The starting design is an 80-residue minibinder, and its target is a MoaD/ThiS family protein from Planctomycetia, one of a family of small sulfur carriers with a ubiquitin-like fold. Everything below, poses and binding changes alike, was computed rather than measured, so any of it could be wrong.

Target sequence: MAGPEVPDPATAGNEPRPPRVHVELFGVPRLRAGASRLAVEAADIGEALRALSRACPALLGSVLSSEGSLRPAYTLNINGQRFATDPSTPLRDGDSLIVLAVDVGG

Starting binder: MEEMYRALLRVAGELKKEYASKGKKVDFKIYPSEDRILTNILHHIGGRVVPYLIMFYPEESTESAVNRLRDKVREIMAQN

Computed backbone of the complex, before any changes:
Amino acid sequence: MAGPEVPDPATAGNEPRPPRVHVELFGVPRLRAGASRLAVEAADIGEALRALSRACPALLGSVLSSEGSLRPAYTLNINGQRFATDPSTPLRDGDSLIVLAVDVGG
Amino acid sequence: MEEMYRALLRVAGELKKEYASKGKKVDFKIYPSEDRILTNILHHIGGRVVPYLIMFYPEESTESAVNRLRDKVREIMAQN
Repeated sequence: MAGPEVPDPATAGNEPRPPRVHVELFGVPRLRAGASRLAVEAADIGEALRALSRACPALLGSVLSSEGSLRPAYTLNINGQRFATDPSTPLRDGDSLIVLAVDVGG
Repeated sequence: MEEMYRALLRVAGELKKEYASKGKKVDFKIYPSEDRILTNILHHIGGRVVPYLIMFYPEESTESAVNRLRDKVREIMAQN
């Protein structure tokens, strides 16, 4: 299988490729997806969640809504450093996006 | 890391009971993986849940890991 990304001639100049983000899954999301980690191309959280829904349809209805948004029982952490769920939150190449369960109410 | 994981589960249970006796609520989601143990600490404040994250790696001793978990939780609960 192909190794790490290699720039095509069309992307070698001033045309940056979309950020490559690693989505990390634990618990129920990991079991449903059948994977602990996957890469998606996404410039923000909204794009990452939509890409996740396409790569892992098994997460629809449980972790993700039918529209591809994050259900309230879950939150996201960027790089183990900060929690964020706003779909417009920017992501950078190499970021890890960790899907974590939280209780909704007591 | 199986020893560390079981110890973290035990300490999380002890901390949950300790703070419950003080009228405070904290929950834990502890996830082992191949390269680390990820712990999501969930502090319940009124109707809100405030999450915190702490990670443990195989190079760390079990004693150090449980002490860091205790210290982190006490720090969280003392500030809020």

The starting binder sat on the target mostly through three strands, with its helices contributing little direct contact. In strand 1, K29 made a salt bridge with the target's D103, and Y31 lay against F26 and G27. In the loop that follows, R36 made a salt bridge with the target's E24. Strand 2 supplied L38, against F26, I98 and L100; N40, whose side chain hydrogen-bonded to the backbone of A101; and L42, against V102. Strand 3 supplied P51, against F83, and L53, which nestled among N77, G80, F83 and L100. So the target offered a largely greasy surface with an acidic residue at either side, E24 and D103. Each mutant below was built on the best design up to that point.

The first mutant was P32A/M55Q. P32, at the end of strand 1, only grazed the target's R30, and M55, in strand 3, made slight contact with G80 and I98. With P32A/M55Q, the binder was predicted to hold the target more firmly, so both replacements were kept and this became the current lead. A32 had no steady partner, and Q55 still just brushed G80. Elsewhere, N40 picked up contact with L100 while L38 let go of it. The new side chains did little themselves, so the contacts don't really explain the gain, and the two replacements can't be separated.

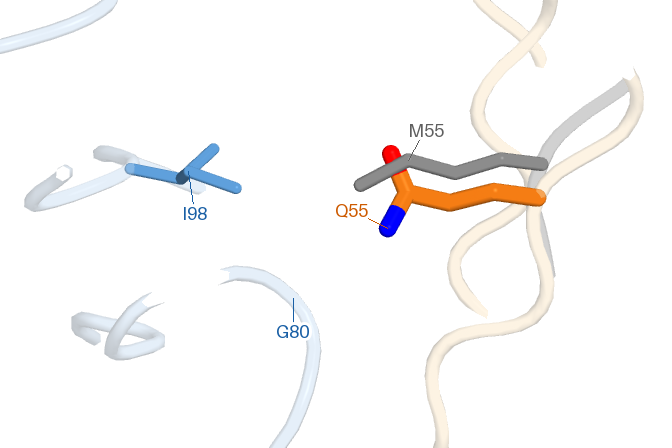
Close-up of M55Q in the binder, with the old side chain in gray, the new one in orange and the target's G80 and I98 in blue. Throughout, dashed lines are the polar contacts of just the one model drawn; the discussion ignores those that don't recur across predictions.

Next came E34A/L42Q. E34 sits in the loop after strand 1 and had no steady contact with the target, while L42 in strand 2 rested on V102. Adding E34A/L42Q to the current lead should make binding weaker, so neither was carried forward. In the model, Q42 hydrogen-bonded to the backbone of A101 instead of covering V102, and Y31 and N40 both lost L100. A likely reason is that a polar side chain is a poor swap for a greasy one beside a valine, though E34A came along too.

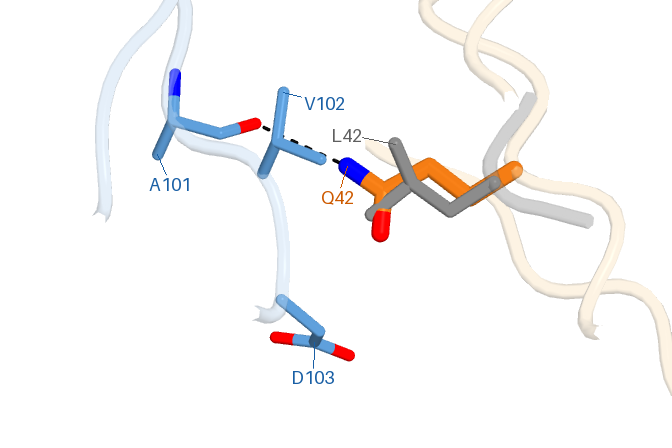
Close-up of L42Q in the binder, with the target's A101, V102 and D103.

E2I/K29E changed a helix 1 residue that touched nothing on the target, E2, and a strand 1 lysine, K29, which in the current lead made only faint contact with A101. After E2I/K29E, the binder likely binds about as before, and the lead stayed as it was. I2 still touched nothing, E29 settled against V104, and Y31 lost L100. Reversing the charge at 29 seemed to cost little, perhaps because the lysine had no strong charged partner in this pose.

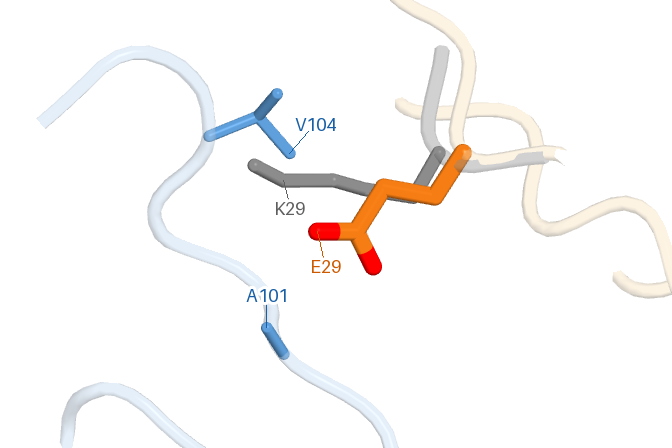
Close-up of K29E in the binder, with the target's A101 and V104.

E34K/R36Q went back to the loop. E34 still had no steady contact, but R36 held its salt bridge with the target's E24. With E34K/R36Q, the binder was predicted to hold the target far less firmly, and the lead was unchanged. K34 found no partner, and Q36 only skimmed E24 and F26. Y31 and N40 also lost L100. Glutamine is uncharged and can't replace a salt bridge, which probably accounts for some of the damage, but E34K can't be ruled out as a contributor.

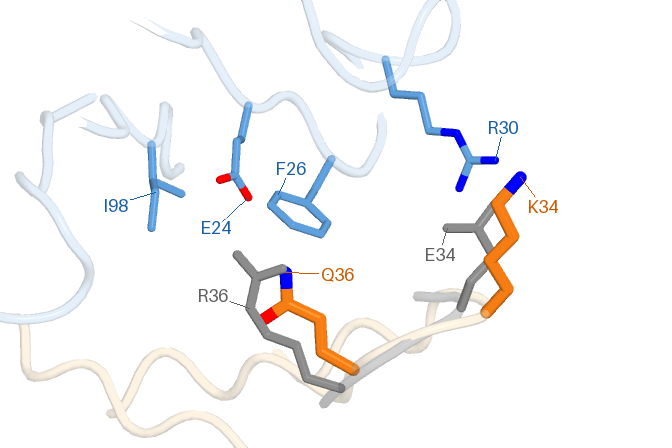
Close-up of R36Q and E34K in the binder, with the target's E24, F26, R30 and I98.

Y31I/L42P hit two strand residues at once. Y31 lay across F26, G27 and L100, and L42 covered V102. Adding Y31I/L42P to the current lead should make binding much weaker, so both were dropped. The model gave no trustworthy placement for either new residue, so there are no new contacts to read. Isoleucine is greasy but lacks tyrosine's aromatic ring, which may matter next to F26; how much of the loss belongs to L42P is unknown.

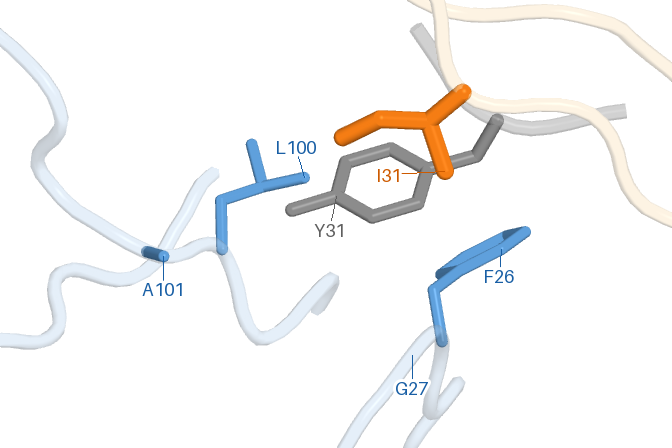
Close-up of Y31I in the binder, with the target's F26, G27, L100 and A101.

R36Y/L42I tried a large aromatic in place of the arginine that paired with E24, plus a reshaped greasy residue in place of the leucine on V102. After R36Y/L42I, the binder likely binds much more loosely, and the lead stood. Y36 actually looked busy: it hydrogen-bonded to E24 and lay against both E24 and F26. I42 moved its contact from V102 to V104, and Y31 and N40 lost L100. The likely lesson is that a neutral hydrogen bond doesn't make up for a lost positive charge facing E24, though L42I may have added to the trouble.

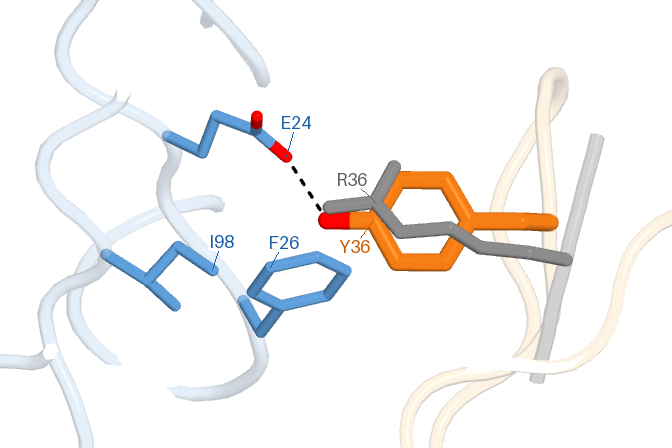
Close-up of R36Y in the binder, with the target's E24, F26 and I98.

P51A/L53M worked on strand 3. P51 pressed on F83, and L53 sat among N77, G80, F83 and L100. With P51A/L53M, the binder was predicted to hold the target far less firmly, so neither was kept. Oddly, the modelled contacts survived: A51 still met F83, and M53 kept all of leucine's partners and added I98. Contacts alone don't explain a drop this large, and the pair can't be split.

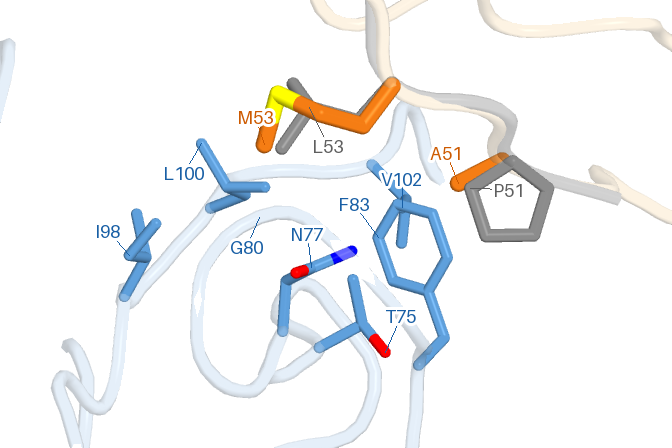
Close-up of L53M and P51A in the binder, with target residues including N77, G80, F83, I98 and L100.

S33A/R74K was a quieter pair. S33, in the loop after strand 1, just touched F26, and R74, in helix 2, had no steady contact with the target. Adding S33A/R74K to the current lead should make binding tighter, and this mutant became the new lead with both replacements on board. A33 touched F26 as lightly as the serine had, and K74 still reached nothing. The one new contact was elsewhere, D27 against V104. Swapping a polar hydroxyl for a plain methyl near a phenylalanine may have helped, but the contacts don't prove it, and R74K could have played a part.

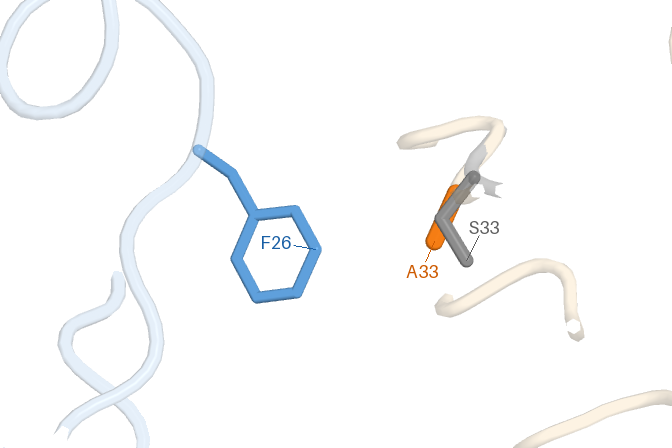
Close-up of S33A in the binder, with the target's F26.

L42K/P51K put two lysines into the greasy part of the interface. In the new lead, L42 touched V102 and V104, and P51 touched F83 and V102. After L42K/P51K, the binder likely binds much more loosely, and the lead didn't move. Neither lysine could be placed reliably. Burying charge against valines and a phenylalanine is usually costly, which is the probable reason, though the pair doesn't say which lysine hurt more.

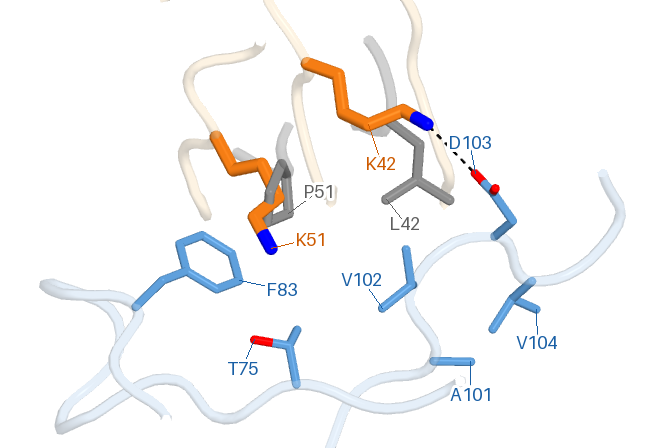
Close-up of P51K and L42K in the binder, with target residues including F83, V102 and V104.

K25R/K29E took in K25, a loop residue with no steady contact, and K29, which now rested on V104. With K25R/K29E, the binder was predicted to hold the target about as firmly as the current lead, so the lead was kept. R25 reached G106, E29 stayed on V104, and A33 made fuller contact with F26. The extra contacts brought no visible gain. Glutamate at 29 was again tolerated, which suggests that the charge there matters little.

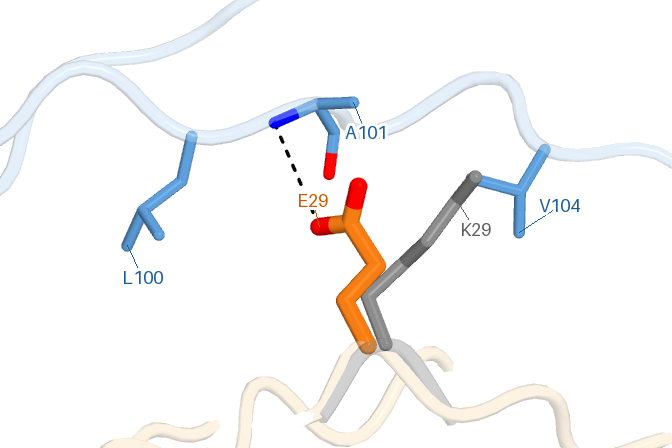
Close-up of K29E in the binder, with the target's L100, A101 and V104.

D27E/D71A paired a strand 1 aspartate lying against V104 with a helix 2 aspartate that touched nothing. Adding D27E/D71A to the current lead should make binding no different, give or take, and the lead stayed. E27 kept the contact with V104, and A71 remained without a partner. Glutamate has the same charge as aspartate and is only slightly longer, so a flat result is unsurprising.

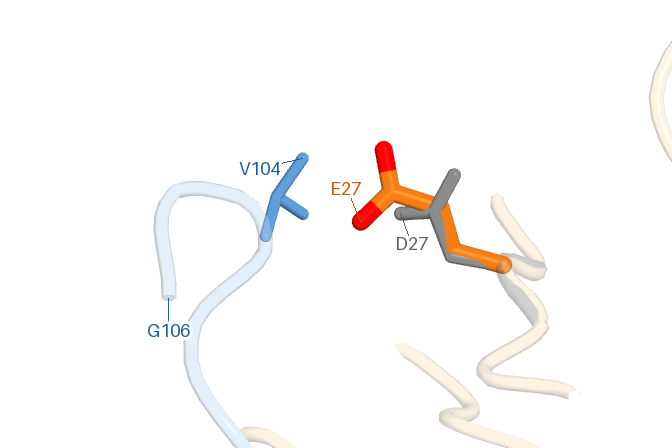
Close-up of D27E in the binder, with the target's V104 and G106.

D27Y/A33S made a bolder change at 27, an aromatic for the acid on V104, and put serine back at 33, where alanine lightly touched F26. After D27Y/A33S, the binder likely binds about as before, and the lead held its place. Y27 lost its steady contact, S33 touched F26 just as lightly as the alanine, and K29 gained A101. Position 27 probably sits at an undemanding edge, since neither the size nor the charge of its side chain seemed to count for much.

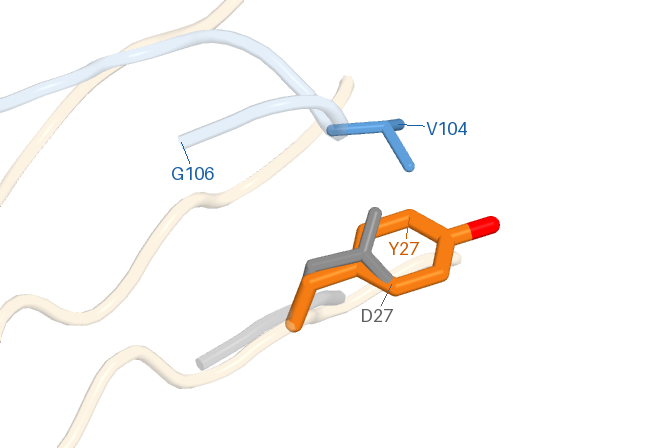
Close-up of D27Y in the binder, with the target's V104 and G106.

L38A/N40Q changed two neighbours on the same face of strand 2. L38 sat on F26 and I98, while N40 lay against L100 and hydrogen-bonded through its side chain to the backbone of A101. With L38A/N40Q, the binder was predicted to hold the target far less firmly, so both were left out. The model couldn't settle either new residue. Alanine is much smaller than leucine and would probably leave F26 and I98 poorly covered; N40Q keeps the amide but is longer, and its share of the loss is unclear.

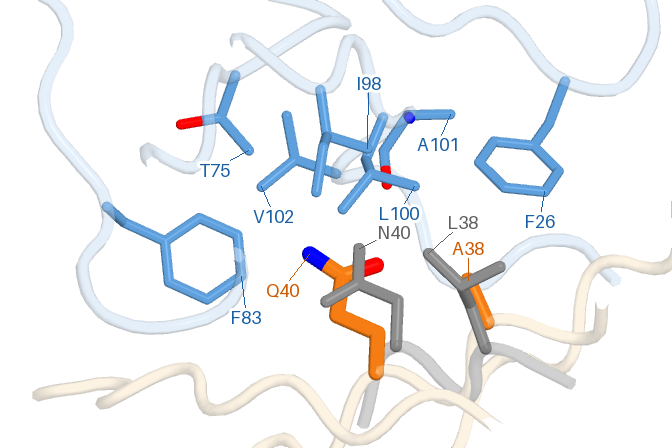
Close-up of N40Q and L38A in the binder, with target residues including F26, I98, L100 and A101.

K29P/R36D replaced the lysine resting on V104 and, once more, the arginine paired with E24. Adding K29P/R36D to the current lead should make binding much weaker, and the lead was unchanged. No reliable pose came out for either residue. Aspartate would put a negative charge opposite the negative E24, so repulsion is a fair guess, but the proline in strand 1 may also have done harm.

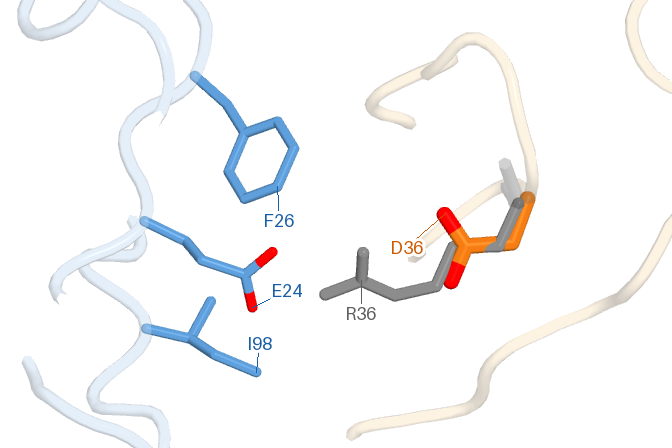
Close-up of R36D in the binder, laid onto the earlier design's pose, with the target's E24, F26 and I98.

A33W/V49F added bulk in two places. A33 grazed F26, and V49, in strand 3, grazed V102. After A33W/V49F, the binder likely binds much more loosely, and neither went forward. W33 made plenty of contact, with F26, R30 and S36, and F49 lay against V104, but Y31 lost L100. The large rings may have been too big for the fit around them, an inference that doesn't tell us which one was at fault. More contact was clearly not the same as better predicted binding.

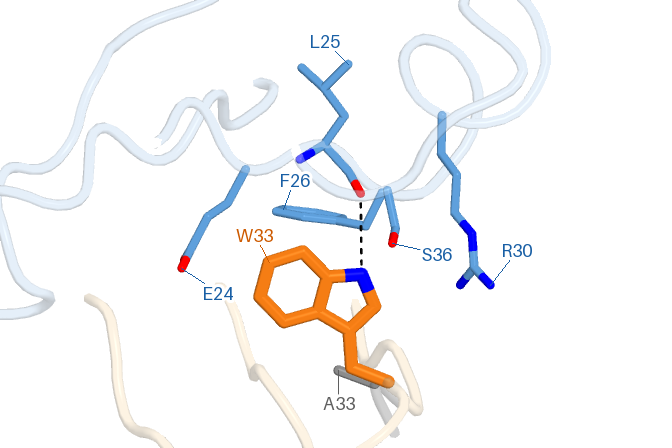
Close-up of A33W in the binder, with target residues including F26, R30 and S36.

K16D/K29A combined a helix 1 lysine that touched nothing with K29 on V104. With K16D/K29A, the binder was predicted to hold the target about as firmly as before, so the lead stayed. D16 had no partner, and A29 only just reached V104. Trimming the side chain at 29 seemed to cost little, which suggests its contact with V104 contributes little.

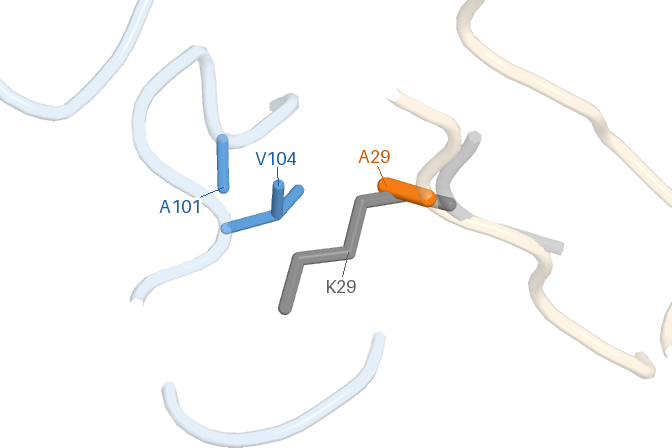
Close-up of K29A in the binder, with the target's A101 and V104.

R36L/Q55Y swapped the arginine on E24 for a greasy residue, and Q55, which lightly touched G80, for an aromatic. Adding R36L/Q55Y to the current lead should make binding much weaker, and the lead remained. Neither new residue could be placed with any assurance. Leucine can't pair with E24's charge, which is probably part of the problem; the bulk of Y55 may be another part.

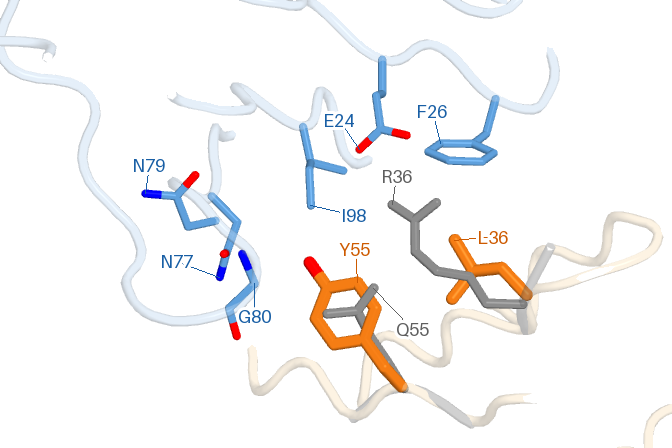
Close-up of R36L and Q55Y in the binder, laid onto the earlier design's pose, with target residues including E24, F26 and G80.

L53K/Q55V changed two strand 3 positions. L53 still sat among N77, G80, F83 and L100, and Q55 brushed G80. After L53K/Q55V, the binder likely binds much more loosely, so the lead was kept. Again the model offered no dependable position for either. A charged lysine is badly suited to a spot next to F83 and L100, which is the likelier culprit, though Q55V wasn't tested alone.

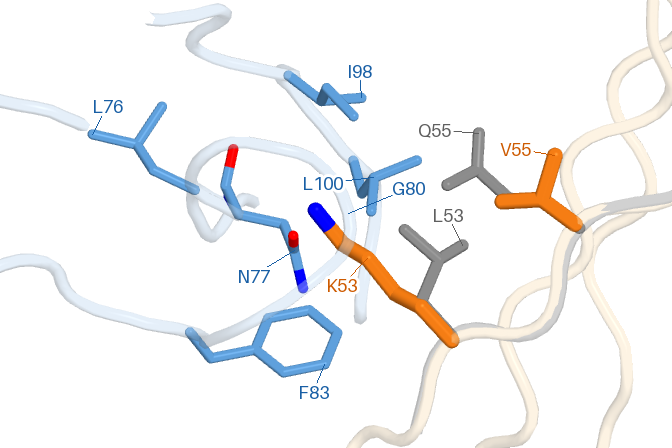
Close-up of L53K and Q55V in the binder, laid onto the earlier design's pose, with target residues including N77, G80, F83 and L100.

L42Y/L53T altered both of the leucines that covered V102 and V104 on one side and N77, G80, F83 and L100 on the other. With L42Y/L53T, the binder was predicted to hold the target far less firmly, and the lead stayed put. Neither residue had a reliable pose. Threonine is smaller and more polar than leucine, so it would probably cover F83 and L100 less well, but L42Y may share the blame.

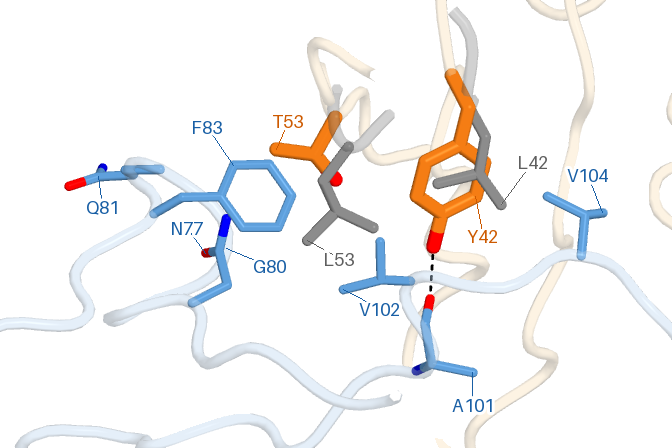
Close-up of L53T and L42Y in the binder, with target residues including N77, G80, F83, V102 and V104.

That leaves the S33A/R74K mutant as the best overall. It carries P32A, M55Q, S33A and R74K, and it is predicted to bind far more tightly than the starting design.

Final binder: MEEMYRALLRVAGELKKEYASKGKKVDFKIYAAEDRILTNILHHIGGRVVPYLIQFYPEESTESAVNRLRDKVKEIMAQN

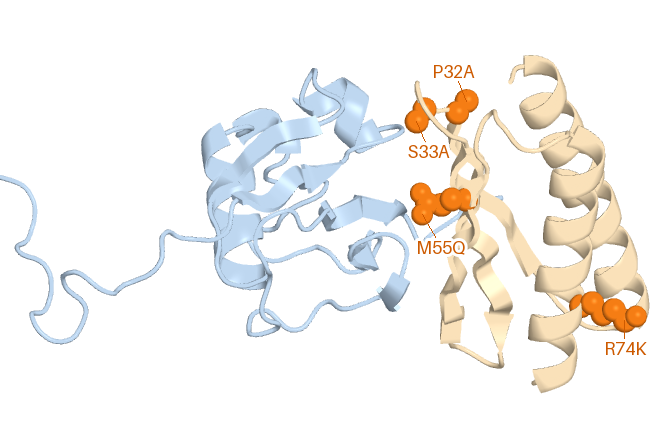
The whole final complex, with the target in pale blue, the binder in pale orange and the side chains that differ from the start shown as orange spheres.

So what does this target seem to want? The predictions favor keeping a positive charge at 36 to face E24: glutamine, tyrosine, aspartate and leucine all went with large losses, each time alongside another change. They also favor greasy side chains at 38, 42 and 53, over F26, I98, F83, L100, V102 and V104. Lysine at 42 or 53 came with large losses, and glutamine at 42 with a plainer one. Even the greasy swaps there, L42I and L53M, sat in mutants that fell far behind, so leucine is the safer choice. Y31, N40 and P51 look worth keeping too, though each was changed only alongside another contact residue, so their own weight is unsettled.

The edge is more forgiving. Position 29 took glutamate or alanine with little change, and 27 took glutamate or tyrosine; only proline at 29 came with a large loss, and R36D was there as well. At 33, small is the safe bet: alanine and serine looked similar, while tryptophan appeared in a much weaker mutant. At 55, glutamine was part of an improvement, and tyrosine and valine were parts of large losses. The main things to avoid are charge in the greasy center, loss of the positive charge facing E24, and added bulk just because it makes more contacts.